# Mutating a minibinder against a Micromonospora monooxygenase

The target is the antibiotic biosynthesis monooxygenase from Micromonospora.

Target sequence: MTSNEHVLPDDLVPAEVLASTSPIAISSLARLKPGKSDDEMQKAFTAMMSAAREEEGCEQYAIHATLGQPGVYAFYERWSSGADLLRHMQNPSLRTYHGQFFKNLDVEIEWLRPLDA

Starting binder sequence: MTPEEMVREAAKELDSSGRLFLYYEYWYALLRIEQWEKKHGEPMSEEDKQAAVQKMIDRVLLDLSNDDMDDDEYLALDN

Computed backbone of the complex, before any changes:
């Protein structure tokens, strides 16, 4: 292992997430920044979901508009391993959509271990 | 300054969401450096790594400063 496991800043992705050989899930809440518009976000969301669902190891990828808070979106993702998640996070085909995403939305992430039976 | 130190220094002026974007783009930069080294069979110099990371930092900060309601500066810079 030569590159990706140890170069990340401490508060981006926990090392135990990246090292996991069992499923990892992510719950995120993304909120429209003050003064920003979400007019272009539906195209970005559609492209992100389509691309992610085609990736090896993607078990679930869903983006939801909250019913009571305009401009607030809930993400749920499930990846078969930390390696699959890392590959997704570094997928260059999504970079433009990530730029549109971060210009317009503030995001909070929870890293989750599924409590599967 | 190492590339990681440059990124951490740039992060000090950002909120948590901006830091997430910056660190995400740093991952892209590290991946591209690794791919370049594998393709060329030689390590990239530290000076070239620093230049690549600084260019990434500059682009992220530009993207984060873009405001749809007032984007005259944005239009003058990179497109």
């Amino acid at each position: 292992m030569t590159s990706n496991e140890h170069v990340l800043p401490d508060d981006l992705v926990p090392a135990e997430v990246l090292a996991s050989t069992s499923p990892i899930a992510i719950s995120s809440l993304a909120r429209l920044k003050p003064g920003k518009s979400d007019d272009e976000m539906q195209k970005a969301f559609t492209a992100m979901m389509s691309a992610a669902r085609e990736e090896e190891g993607c078990e679930q990828y869903a983006i939801h508009a909250t019913l009571g808070q305009p401009g607030v979106y809930a993400f749920y993702e499930r990846w078969s391993s930390g390696a699959d998640l890392l590959r997704h996070m570094q997928n260059p085909s999504l970079r433009t959509y990530h730029g549109q995403f971060f210009k317009n939305l503030d995001v909070e992430i929870e890293w989750l271990r599924p409590l599967d039976a | 300054m190492t590339p990681e130190e440059m990124v951490r220094e740039a992060a000090k002026e950002l909120d948590s969401s901006g830091r997430l974007f910056l660190y995400y783009e740093y991952w892209y930069a590290l991946l591209r450096i690794e791919q370049w080294e594998k393709k060329h069979g030689e390590p990239m110099s530290e000076e070239d790594k620093q230049a690549a990371v600084q260019k990434m930092i500059d682009r992220v900060l530009l993207d984060l400063s873009n405001d749809d309601m007032d984007d005259d500066e944005y239009l003058a810079l990179d497109n």

None of these binders has been made or assayed, so every structure and every effect on binding is a prediction.

## The second helix and the edges of the site

The mutation L20W is predicted to be damaging relative to the starting binder, which is the first parent sequence. Binder L20, on the second helix, nestles against target L12, F102 and I109, and the mutant cannot be placed reliably on the target. Tryptophan is hydrophobic too, but its rigid double ring is probably too large for a space that suits leucine.

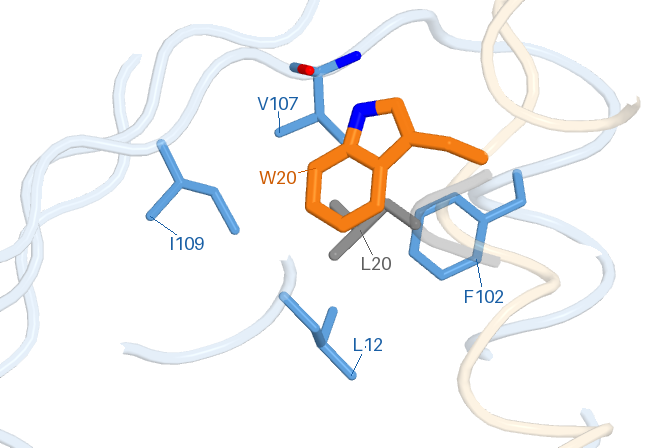
L20W overlaid on the parent pose near target L12, F102, V107 and I109, with the old side chain gray, the new one orange and target residues blue. Only one of the repeated predictions is pictured each time, with dashes for its possible hydrogen bonds; the discussion ignores those that don't recur across predictions.

Together, R8H and E34M score below the parent sequence. Binder R8, on the first helix, lies against target P9, while E34, on the second, only grazes target S3. The mutant's binding mode is uncertain. The shorter histidine may fail to reach the proline, but neither mutation is assessed alone.

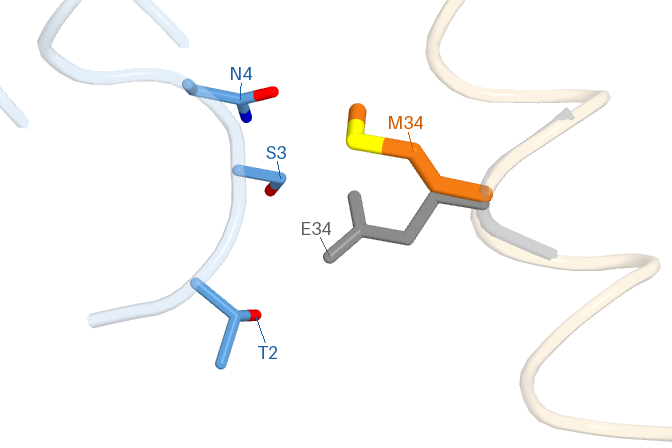
E34M overlaid on the parent pose near target T2, S3 and N4.

N66D, in a binder loop, is predicted to be damaging. The asparagine makes only a glancing contact with target K36, and the mutant yields no dependable model of the complex. The mutation adds a negative charge with little change in shape, and the contacts do not explain its cost.

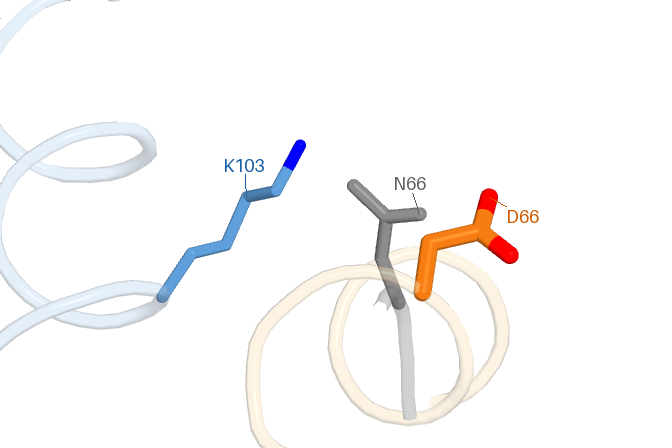
N66D overlaid on the parent pose near target K103.

The double mutant W27G with Y28L scores below the parent sequence. On the second helix, binder W27 covers target L8, L86, M89 and Q90. Its neighbor Y28 rests on target P92 and R95 and hydrogen-bonds to H98 and the M89 backbone. The mutant has no trustworthy placement. Leucine cannot make those hydrogen bonds, and glycine tends to destabilize helices, so either mutation could be responsible.

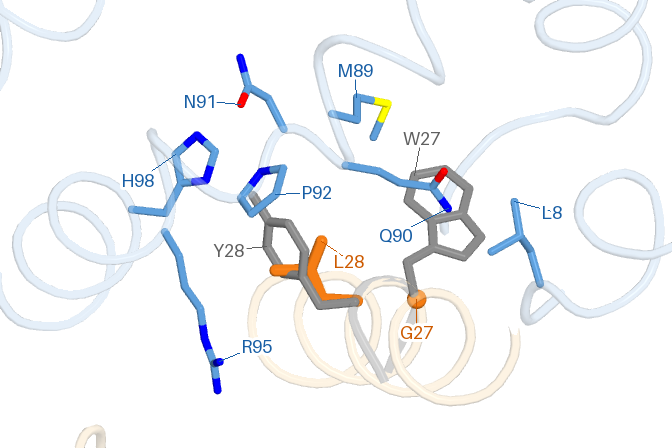
W27G and Y28L overlaid on the parent pose near target L8, M89, Q90, P92, R95 and H98.

W27A is predicted to be advantageous and joins the parent sequence. The alanine still touches target L8, and its backbone hydrogen-bonds to target Q90. The binder shifts, bringing its F21 against target H98, while binder S17 loses a hydrogen bond to the target V107 backbone and binder L20 leaves target L12. A small residue that favors helices may let the whole helix settle better. The loss of tryptophan's bulk is therefore unlikely to explain the previous mutant by itself.

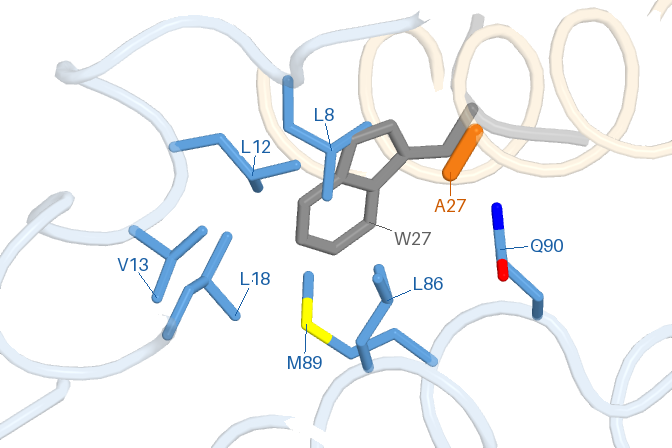
W27A among target L8, L12, L86, M89 and Q90.

Y28Q with L31S is predicted to be tolerated, but brings no gain and is not kept. In the shifted pose, binder Y28 leans only on target R95. Glutamine retains that contact, reaches target Q90 and hydrogen-bonds to the backbone of target M89 and N91. Binder position 31 touches target Q90 as either leucine or serine. The added hydrogen bonds may only repay the cost of taking polar groups out of water.

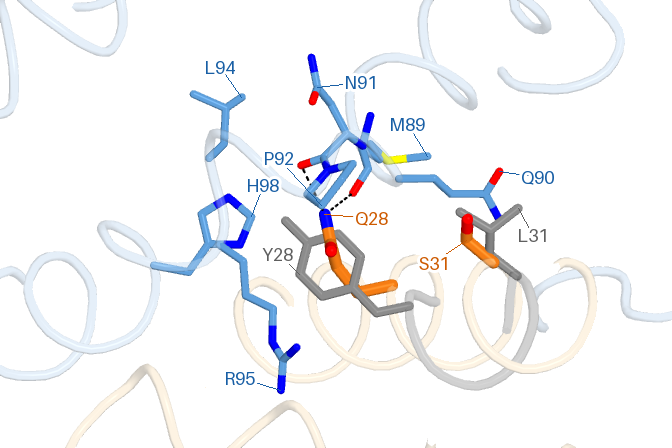
Y28Q and L31S beside target M89, Q90, N91 and R95.

E25M scores below the parent sequence. Binder E25, midway along the second helix, forms a salt bridge with target R95. Methionine can lie along the arginine but cannot balance its charge, which suggests that the charge matters here. A hydrogen bond from binder Y23 to target D11 also disappears.

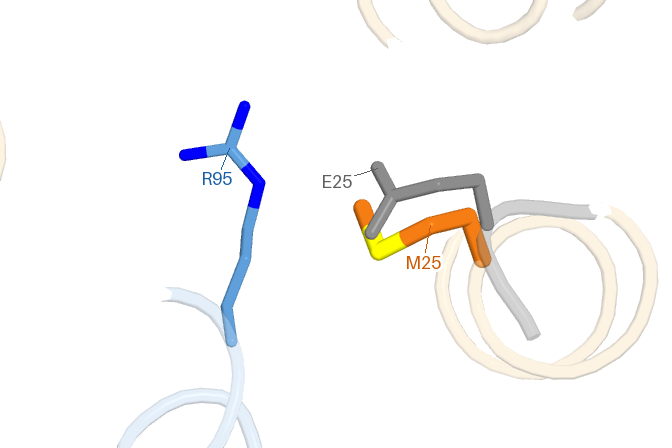
E25M beside target R95.

S17E is predicted to be strongly damaging. Binder S17, near the start of the second helix, hydrogen-bonds to target K33, and the mutant finds no convincing bound position. Glutamate might seem a natural partner for lysine, but there may be too little room for a long, charged side chain so near the target's strand.

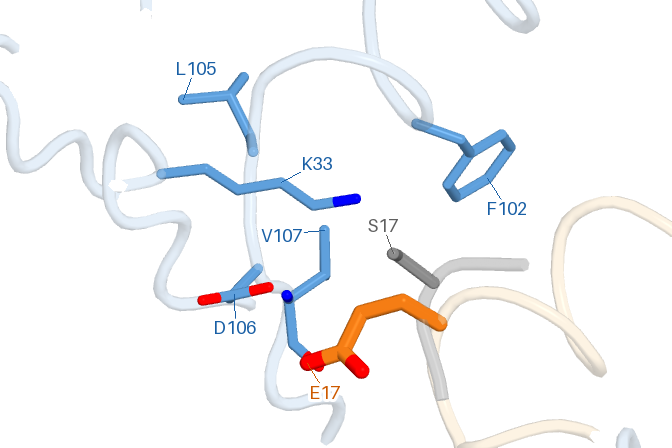
S17E among target K33, F102, L105, D106 and V107.

## The fourth helix and the face of the second

D78G scores level with the parent sequence and is not adopted. Neither residue at this position in the binder's fourth helix makes a lasting contact with the target, so there seems to be little to lose.

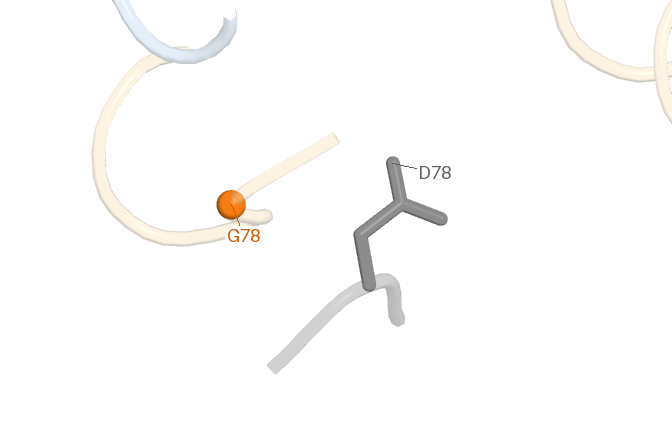
D78G, with the parent binder overlaid on the mutant pose and no target residue close enough to draw.

Combining Y28E and E37H gives a mutant that scores far below the parent sequence. On the second helix, binder Y28 lies against target R95, and binder E37 only brushes target H6. The mutant's pose is too uncertain to interpret. Glutamate could in principle pair with the arginine, and the similarly sized glutamine is tolerated alongside L31S, so the contacts offer no clear explanation. Either mutation may contribute.

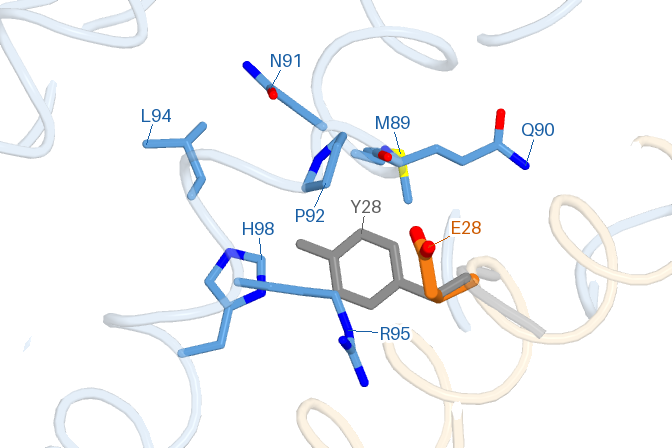
Y28E overlaid on the parent pose near target M89, P92, R95 and H98.

L75D is predicted to be tolerated, and the parent sequence stays as it is. Binder L75, on the fourth helix, is at the very limit of contact with target R95. The aspartate forms no stable contact, so an opposite charge in the vicinity does not guarantee a salt bridge.

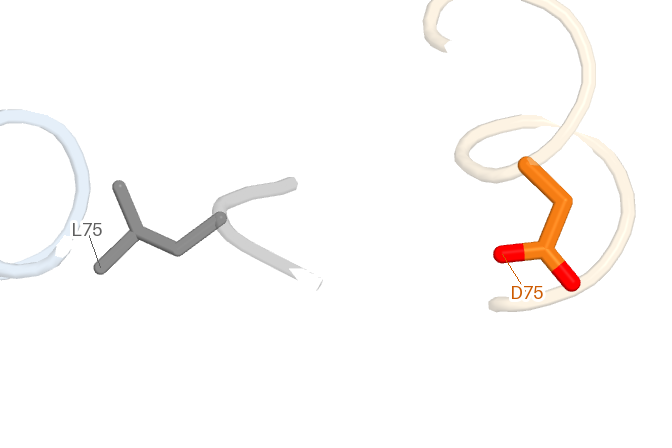
L75D, with the parent binder overlaid on the mutant pose and no target residue in drawing range.

Next door, A76D scores about the same as the parent sequence and is also set aside. Neither alanine nor aspartate engages the target consistently, and the new charge is presumably accommodated by water.

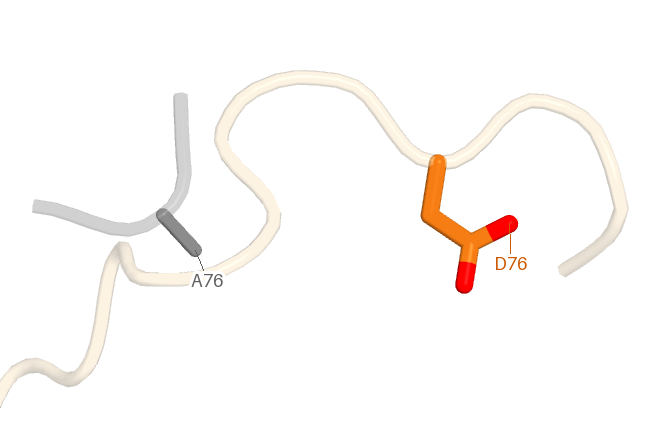
A76D, with the parent binder overlaid on the mutant pose and no target residue near enough to show.

## The target helix around G99 and F102

F21N is predicted to be tolerated, though it is not carried forward. Binder F21 spreads over target H98, G99 and F102, whereas asparagine reaches only F102. Binder L20 loses target I109, but binder S17 regains its hydrogen bond to the target V107 backbone. That adjustment may help offset the missing ring.

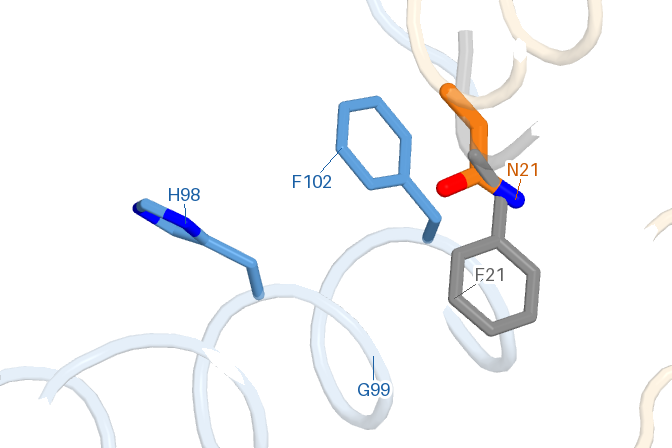
F21N beside target H98, G99 and F102.

D63Y scores far above the parent sequence, and the mutant takes its place. Binder D63, on the third helix, has no persistent partner in the parent pose. Tyrosine lies against target G99 and K103 and hydrogen-bonds to the backbone of target G99 and Q100, while its own backbone bonds to K103. Because glycine has no side chain, it plausibly leaves a shallow surface on the target helix where a ring can sit. The interface also widens: binder D71 now reaches target G99 and Q100, and binder Y24 meets target L94.

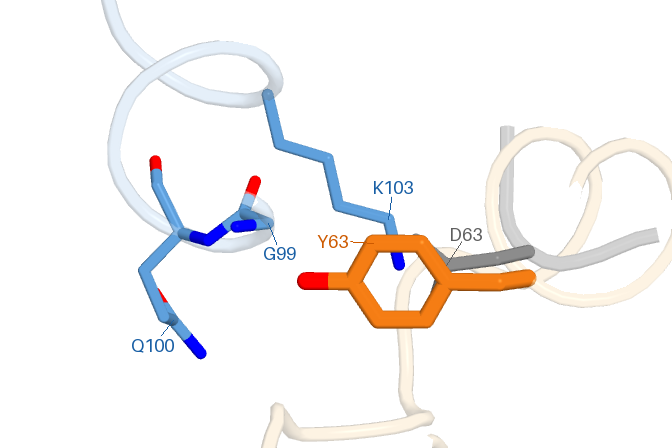
D63Y beside target G99, Q100 and K103.

## The target's N-terminal loop and the stretch from R95 to K103

Y23I with D78E is predicted to be advantageous, and both enter the parent sequence. Binder Y23 touches target P9, D11 and L12 and hydrogen-bonds to D11. Isoleucine instead makes a compact hydrophobic contact with target L12 and V13. On the first helix, binder E4 and R8 gain contact with target P9, and R8 forms a salt bridge with target D10, although binder S17 loses hydrogen bonds. Binder D78 by now pairs with target R95, and glutamate preserves that salt bridge. A smaller residue at position 23 may let the first helix approach the loop, but the gain belongs to the pair.

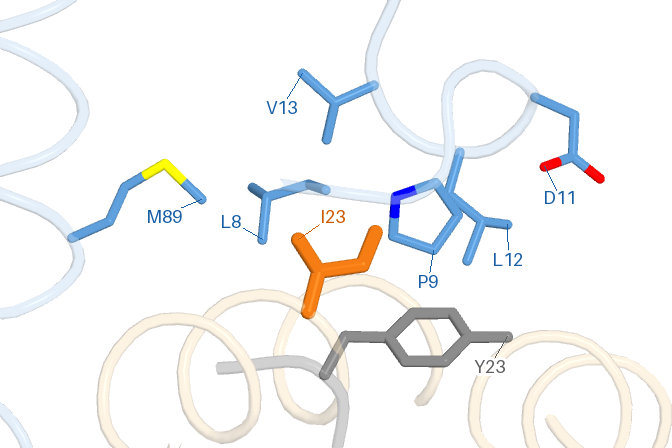
Y23I among target L8, P9, D11, L12 and V13.

E25K is predicted to be damaging. It replaces the salt bridge to target R95 with a positive charge close to the arginine. Binder Y28 and L75 pick up interactions with R95, but apparently not enough to compensate. With both methionine and lysine scoring below glutamate, binder position 25 seems to need its negative charge.

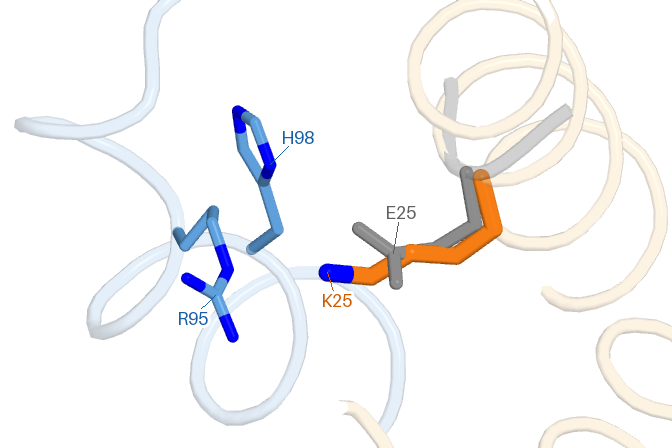
E25K beside target R95 and H98.

The mutant carrying E4V and D71V scores above the parent sequence and replaces it. Binder V4 keeps the contact with target P9, which binder V7 now shares. On the fourth helix, V71 gives up the aspartate's hydrogen bond to target Q100, but stays against target T96 and Q100 and also covers G99. Binder L75 comes to rest on target R95. Both mutations exchange an acid for a nonpolar side chain that is probably easier to bury, though their effects cannot be separated.

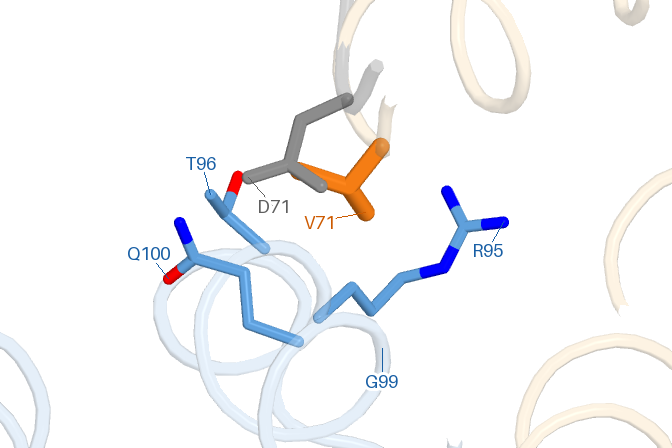
D71V beside target R95, T96, G99 and Q100.

L64M is predicted to be neutral and is not retained. Leucine and methionine at this third-helix position both lie against target K103, and either probably suits the nonpolar stem of the lysine.

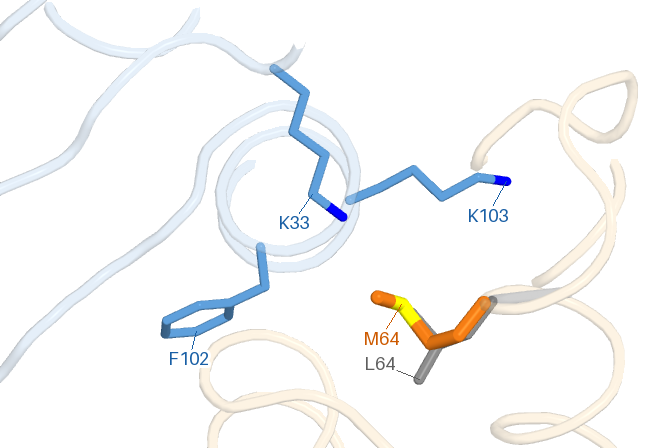
L64M near target K33, F102 and K103.

## The interface as a whole

The best design carries E4V, Y23I, W27A, D63Y, D71V and D78E. It scores far above the starting binder, and its interface is predicted with confidence.

Final binder sequence: MTPVEMVREAAKELDSSGRLFLIYEYAYALLRIEQWEKKHGEPMSEEDKQAAVQKMIDRVLLYLSNDDMDVDEYLALEN

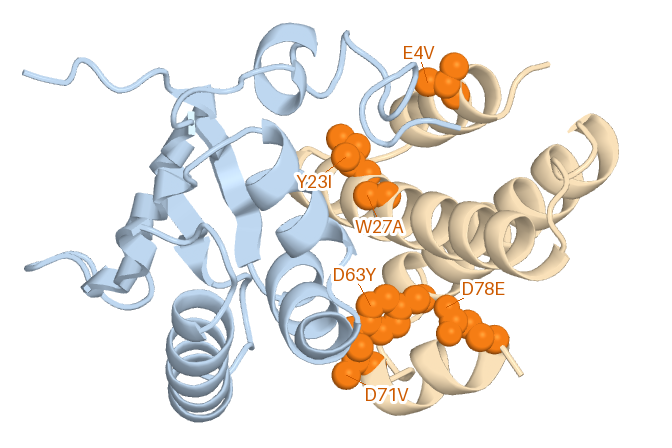
The final complex, with the target pale blue, the binder pale orange and side chains that differ from the start as orange spheres.

The predictions favor a binder whose second helix presents a hydrophobic face, with L20 against target F102, V107 and I109 and Y24 against target M89, H98 and F102. Size appears to matter along this helix: serine suits position 17, where it bonds to the target strand's backbone, leucine suits position 20, and alanine is preferred to tryptophan at position 27. Binder position 21 is more forgiving and accepts asparagine.

Target R95 favors an acidic partner at binder position 25, and binder E78 supplies another. The clearest predicted gain from a single mutation comes from tyrosine at binder position 63, over target G99 and K103. Branched nonpolar residues at binder positions 4 and 23, facing the target's N-terminal loop, and at 71, facing its helix, are also favored, although that evidence comes only from paired mutations.

The predictions argue against glutamate at binder position 17, tryptophan at 20, aspartate at 66, and removing or reversing the charge at 25. They also disfavor the pairs R8H with E34M, W27G with Y28L, and especially Y28E with E37H.